# Designing a minibinder against a HAD family phosphatase

The target is a HAD family phosphatase from Eubacteriales.

Target sequence: MGDIVNKDIAVIFDFNGTCIFDKKYHEKAWQIYIEELTLNPVADKDTAFWISGKSPKEILEHFLGYELSSSMIEQFAEEKERVYRSLIVKDDVRLAPGLESFLNYLLLAQIPRTICAATYLSNINLYFERYGLDRWFKWEDIVIQGNESDLLHHPHPDMYKAAINRLGFSADKTVVFEDSAPGVKAAYSAGVKHIIAVTGDSWNTNLIKMDGVYAEIKDFTELNPDNF

Starting binder: SLLDKPGEREMEGLMFLFNNEMFSDDEEDDEDLSEDDKKLKKLGKKAFMVLLEKYGTDEIKEDYKEAKTNAEKGVILYKLMMRYKKSQQ

This is the structural model for those sequences.
Amino acid sequence: MGDIVNKDIAVIFDFNGTCIFDKKYHEKAWQIYIEELTLNPVADKDTAFWISGKSPKEILEHFLGYELSSSMIEQFAEEKERVYRSLIVKDDVRLAPGLESFLNYLLLAQIPRTICAATYLSNINLYFERYGLDRWFKWEDIVIQGNESDLLHHPHPDMYKAAINRLGFSADKTVVFEDSAPGVKAAYSAGVKHIIAVTGDSWNTNLIKMDGVYAEIKDFTELNPDNF
Amino acid sequence: SLLDKPGEREMEGLMFLFNNEMFSDDEEDDEDLSEDDKKLKKLGKKAFMVLLEKYGTDEIKEDYKEAKTNAEKGVILYKLMMRYKKSQQ
Repeated sequence: MGDIVNKDIAVIFDFNGTCIFDKKYHEKAWQIYIEELTLNPVADKDTAFWISGKSPKEILEHFLGYELSSSMIEQFAEEKERVYRSLIVKDDVRLAPGLESFLNYLLLAQIPRTICAATYLSNINLYFERYGLDRWFKWEDIVIQGNESDLLHHPHPDMYKAAINRLGFSADKTVVFEDSAPGVKAAYSAGVKHIIAVTGDSWNTNLIKMDGVYAEIKDFTELNPDNF
Repeated sequence: SLLDKPGEREMEGLMFLFNNEMFSDDEEDDEDLSEDDKKLKKLGKKAFMVLLEKYGTDEIKEDYKEAKTNAEKGVILYKLMMRYKKSQQ
């Protein structure tokens, strides 16, 4: 792990796949939701082939058998998110290992931090309520994909630029934790030079090869807080 | 009763609504419709209400009462069509 030995830094966290290892819950939620919609079972191997790594458009058009407008896709996807949230609650899904300790360190060290999340507002609201995220994060600093109508989505840098600006820091003094190639590309394009790939929830082992990624961790227990 | 099952023309009407997302009484949607398409839209709306009554669960019926957009009603129609198709197996 490379050192960020600089007391004047800020930290931006991606959320899904980074702060919470929830990939299997999104996949299970799609499986359950598609079974409810079509009234037909979805085998686990079909989940692996037709759901894992697919966009909502790809998933829905495959299983439903119709070309769908973006408004229809969004409505179906919003309903699937209700299933996802119920699974998160039912299984009492926890923050990634070591994250709470690291956030406590950042708070004590007065290191500014925020979230830049490619998810729905309703999911972020759930996370704030369940995990008490307001202990570590200011709501007004958070950038959420569905809440920022004039920001272009990953891999475009807009969301990360907004997050950096809200923190009042420069991109070259900002550390980003990310689990996805589009998110890494967005952060790098925003000028971030210090990206830590989080791999505990993903199979994307090539993130370390991407521009700006200087370290890789499975979860936050692998961090030495003295490097921040 | 005659209205227990949608016929071929009623099914065309339902698919017209689904494909064009024309569930509301928005007059702008009707501006470019042929007279046959207007009849098909009207027939589809009637068939939709029959499916809702006959095949809707309590949850689906409640969702319909709260639905505000064409996309919300389109999702509901899809669910009703699947329940209808399953009942014919």

All complexes here are computer models, and every binding outcome is a prediction drawn from them, not a measurement.

## Helix 5 and the loop at position 21

E to L at position 72, in the binder's helix 5, is predicted to improve binding. Both side chains rest against target Q75, and leucine may suit its nonpolar stem better than a charged group does. Elsewhere, binder K86 gains a hydrogen bond to the backbone of target L39, while binder V75 loses touch with target Q75. This variant becomes the template.

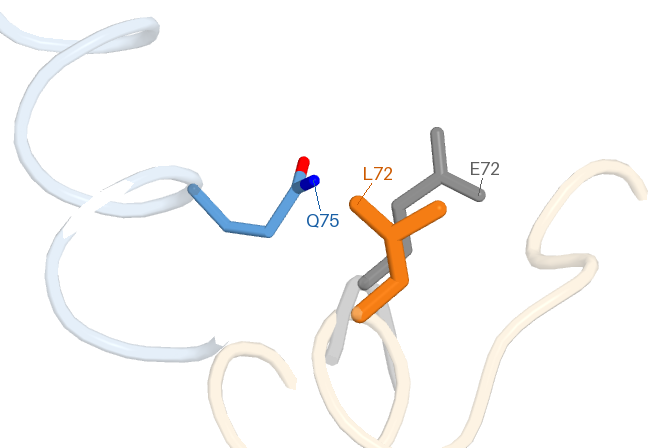
E to L at position 72 beside target Q75, with the old side chain gray, the new one orange and the target blue. In every panel, a dashed line is a polar contact in that particular model; the text follows the consensus of the predictions, so the two can differ.

E to R at position 21 with A to L at position 71 ranks far lower. In the template, the binder's loop residue E21 hydrogen-bonds to target S69 and leans on M72, while binder A71 sits against target S71 and M72. The variant has no reliable placement. Charge reversal or crowding could be responsible, but neither mutation is isolated.

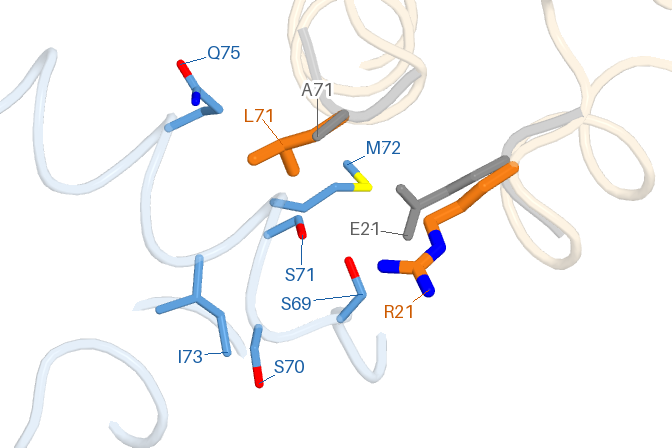
E to R at position 21 and A to L at position 71, overlaid on the earlier pose near target S69, S71 and M72.

L to Q at position 72 is predicted to impair binding greatly. Glutamine still touches target Q75, so the contacts do not explain the drop. Like the original glutamate, its polar tip may cover this spot less well than leucine.

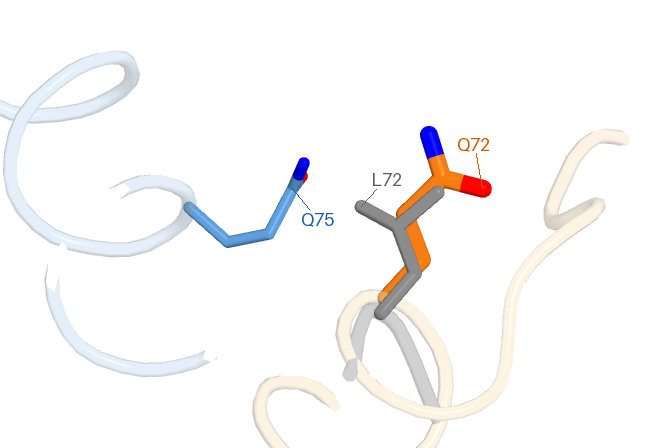
L to Q at position 72 beside target Q75.

K to Y at position 86 also ranks far lower. The lysine lies against target L39 and bonds to its backbone. With tyrosine the binder adopts a different pose, the ring meeting target N224 and P225 and hydrogen-bonding to N224. Losing the lysine may weaken the original placement.

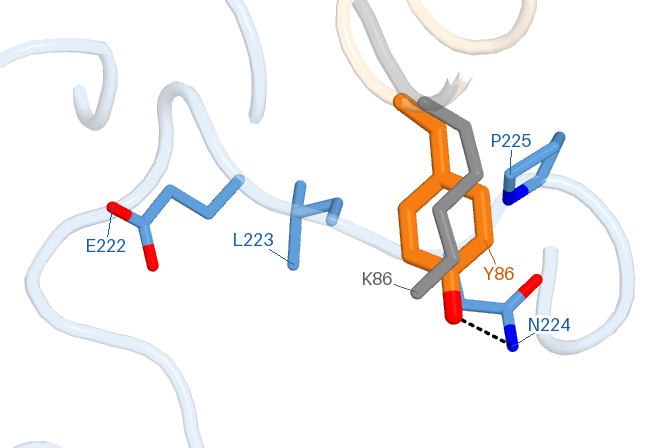
K to Y at position 86 near target N224 and P225, with the old binder overlaid on the new pose.

## Around target Y66 and M72

F to I at position 18 together with Y to I at position 78 ranks higher. In binder helix 1, F18 lies against target Y66, L68 and M72, whereas I18 only grazes E67 and M72. In helix 5, I78 keeps the tyrosine's contacts with target L64, Y66 and F76, and trades L37 for L68. Binder V75 now reaches target M72, binder M81 reaches target Y66, and binder M82 reaches target L37.

Removing the bulky rings may let helix 5 settle more closely on this hydrophobic patch, though neither mutation can take sole credit. Both join L72 in the template.

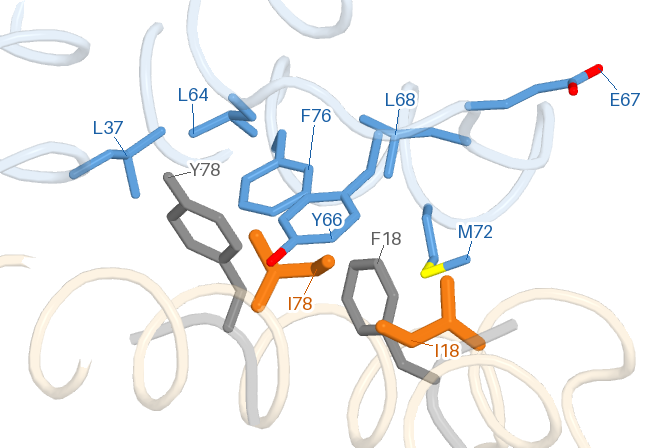
Y to I at position 78 and F to I at position 18 among target L64, Y66, L68, M72 and F76.

E to I at position 21 with R to Q at position 83 is predicted to impair binding severely. Isoleucine cannot make the glutamate's hydrogen bond to target S69, and glutamine shortens the side chain that rests on target L39. No dependable pose emerges, and either mutation could be the cause.

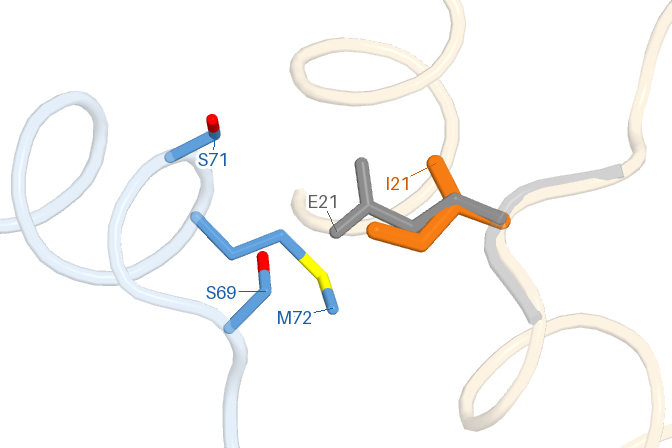
E to I at position 21, overlaid on the earlier pose near target S69, S71 and M72.

M to L at position 81 leaves predicted binding essentially unchanged. Leucine takes over the contact with target Y66, although binder E21 and V75 lose target M72. Either medium-sized hydrophobic side chain seems adequate beside the ring. The template keeps M81.

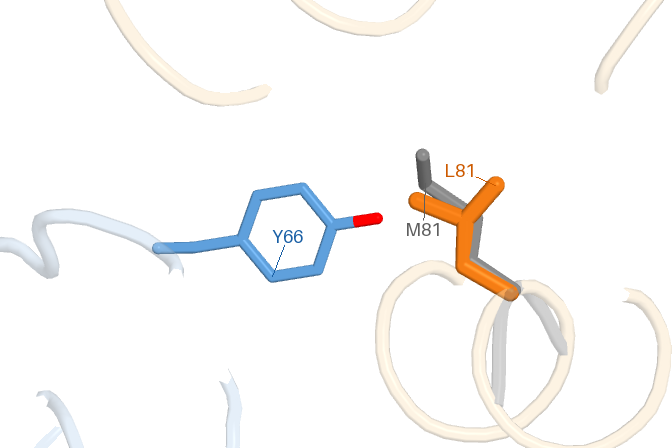
M to L at position 81 beside target Y66.

V to I at position 75 ranks about level with the template. Both residues touch target M72, Q75 and F76, but binder I78 loses target L64 and L68. The extra carbon appears to fit without adding anything overall, and V75 stays.

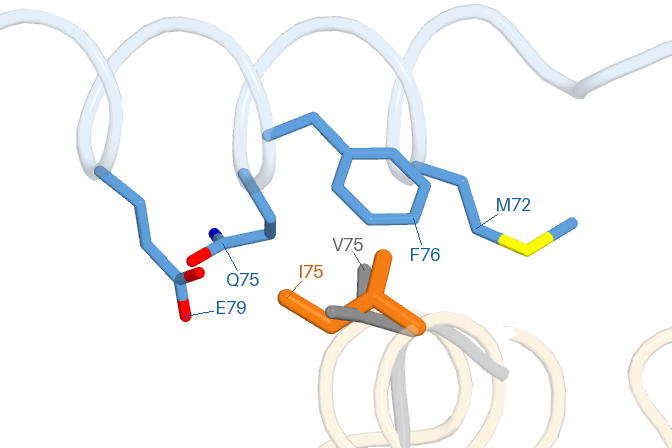
V to I at position 75 among target M72, Q75 and F76.

## The serine edge and the L39 loop

E to D at position 21 with L to H at position 72 makes no clear difference to the ranking. The shorter aspartate gives up target S69 and M72 and just brushes S71, while histidine maintains contact with target Q75. Binder K85 gains a hydrogen bond to target Y66, and binder D63 comes near the like-charged target E79. These effects may offset each other, and the S69 bond appears dispensable in this combination. Neither mutation is kept.

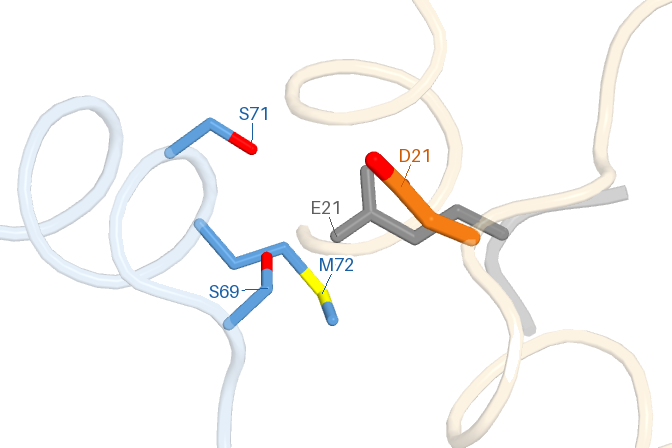
E to D at position 21 near target S69, S71 and M72.

E to V at position 21 with K to L at position 86 ranks lower. Valine hardly reaches target S69 and M72. Leucine still touches target L39 but cannot reproduce the template lysine's hydrogen bonds to that residue's backbone and to N40. Binder I18 gains target Y66 while binder V75 loses target M72. The lost polar contacts plausibly account for the decline, though their shares are unknown.

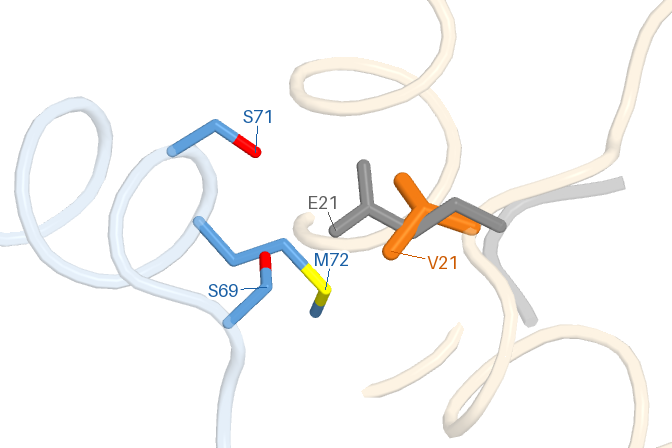
E to V at position 21 near target S69, S71 and M72.

With E to Y at position 21 and R to N at position 83, the design ranks far lower. A large ring replaces the acid beside target S69, and a short amide replaces the arginine along target L39. The model cannot place this binder with confidence, so there are no new contacts to separate the two effects.

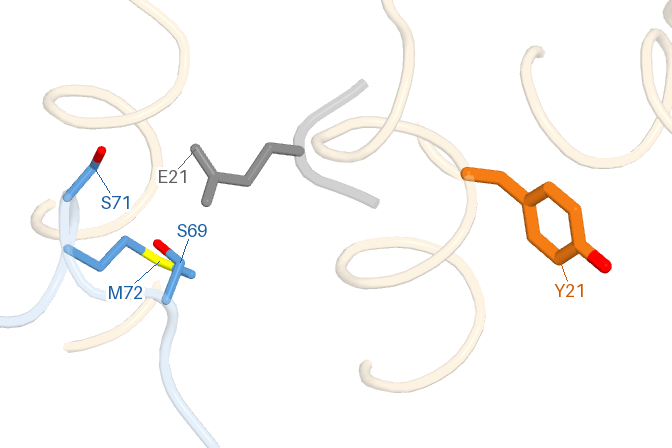
E to Y at position 21, overlaid on the earlier pose near target S69, S71 and M72.

## Along the face of helix 5

V to Y at position 75 with K to Q at position 86 is predicted to impair binding greatly. Tyrosine keeps target F76 but leaves M72 and Q75 for Y33 and L37. Glutamine only skims target T38, L39 and N40, without the lysine's hydrogen bonds. Binder A71 loses target M72, and the salt bridge from binder K79 to target E79 breaks. The ring may be too large for the valine's place, but the change at 86 could also contribute.

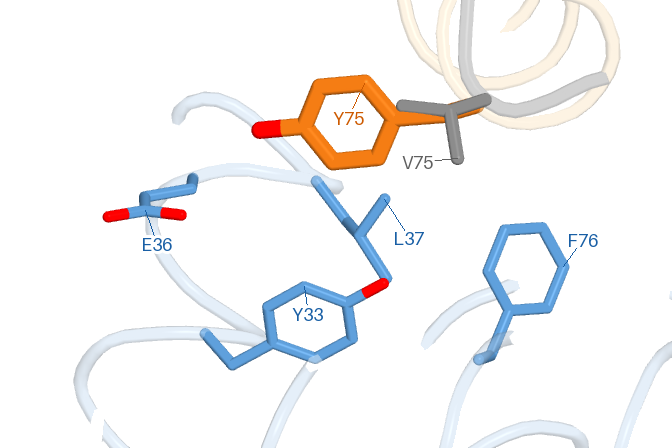
V to Y at position 75 near target Y33, L37 and F76, with the old binder overlaid on the new pose.

L to I at position 72 with M to W at position 81 ranks lower. Isoleucine still meets target Q75, and tryptophan adds a hydrogen bond while retaining contact with target Y66. However, binder I78 loses target Y66 and L68, and binder M82 also loses Y66. The large ring may hold its neighbors off the patch, although isoleucine's poorer fit to helices could matter too.

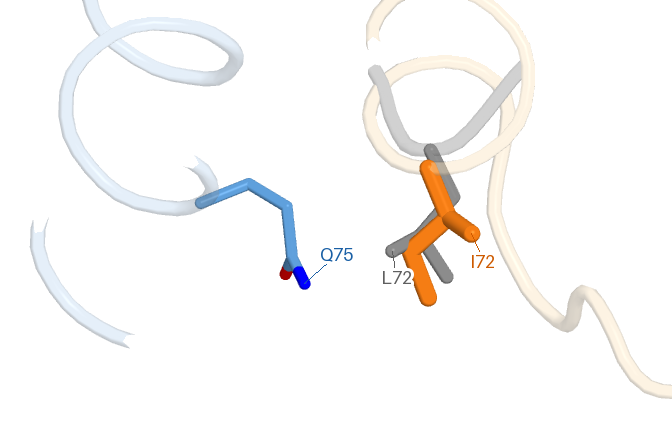
L to I at position 72 beside target Q75.

I to P at position 78 with Q to N at position 89 ranks far lower. Proline retains target L64 and F76 and picks up L37, but loses Y66 and L68. At the binder's tip, a faint contact with target N40 fades. Binder N19 gains contacts with target E67, L68 and S69, while binder E21 loses its bond to S69 and binder A71 leaves target S71 and M72. Proline probably distorts helix 5, though it is not tested alone.

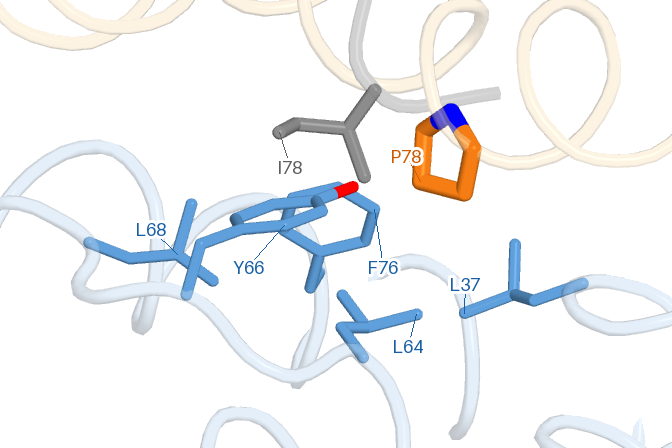
I to P at position 78 among target L37, L64, Y66, L68 and F76.

M to R at position 82 is predicted to impair binding. Methionine spans target L37, T38, L64 and Y66, while arginine keeps only T38. Binder I78, K79 and M81 lose target L68, L37 and Y66, respectively, and a new hydrogen bond from binder E21 to target S71 does not compensate. A charged group likely fits poorly in this mostly hydrophobic site.

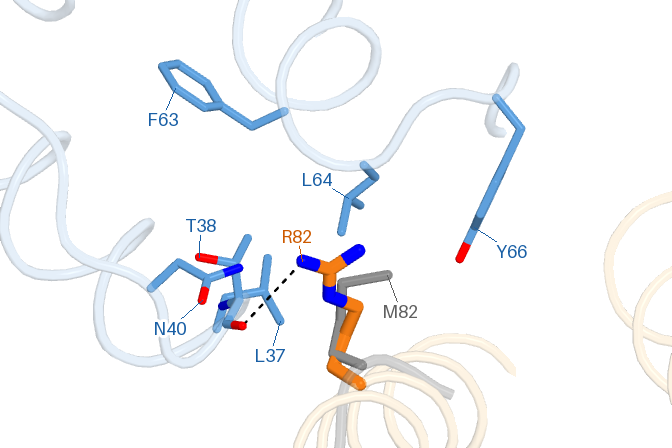
M to R at position 82 near target L37, T38, L64 and Y66.

## What the target wants

The best design carries E to L at position 72, F to I at position 18 and Y to I at position 78. It ranks far higher than the start, with a confidently modeled interface.

Final binder: SLLDKPGEREMEGLMFLINNEMFSDDEEDDEDLSEDDKKLKKLGKKAFMVLLEKYGTDEIKEDYKEAKTNALKGVILIKLMMRYKKSQQ

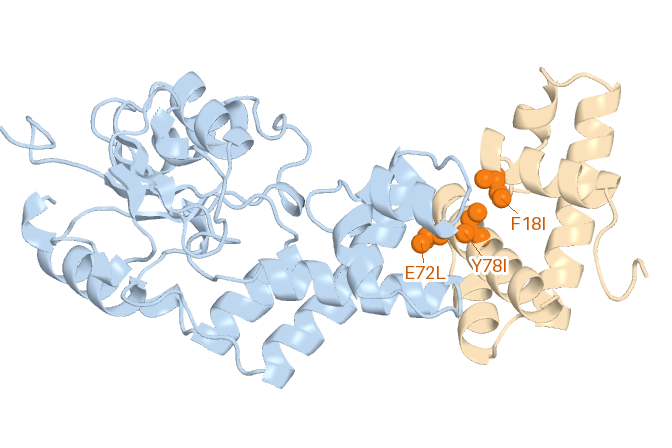
The final complex, with the target pale blue, the binder pale orange and the mutated side chains as orange spheres.

The predictions favor an intact helix 5 that lays moderately sized hydrophobic side chains across target L37, L64, Y66, L68, M72 and F76. On the binder, that means V or I at 75, I at 78 (paired with I18), M or L at 81 and M at 82. Leucine at 72 suits target Q75, and binder M15 and A71 flank the patch.

At the edges, the favored design keeps binder E21 by target S69, binder K79 paired with target E79, and binder R83 and K86 at the target's L39 loop. Every variant replacing K86 ranks lower, while D21 with H72 is tolerated.

The clearest things to avoid are Q at 72, R at 82 and Y at 86. Evidence from paired mutations also argues against large rings at 75 or 81, proline at 78, leucine at 71, shorter side chains at 83, and hydrophobic or positive residues at 21.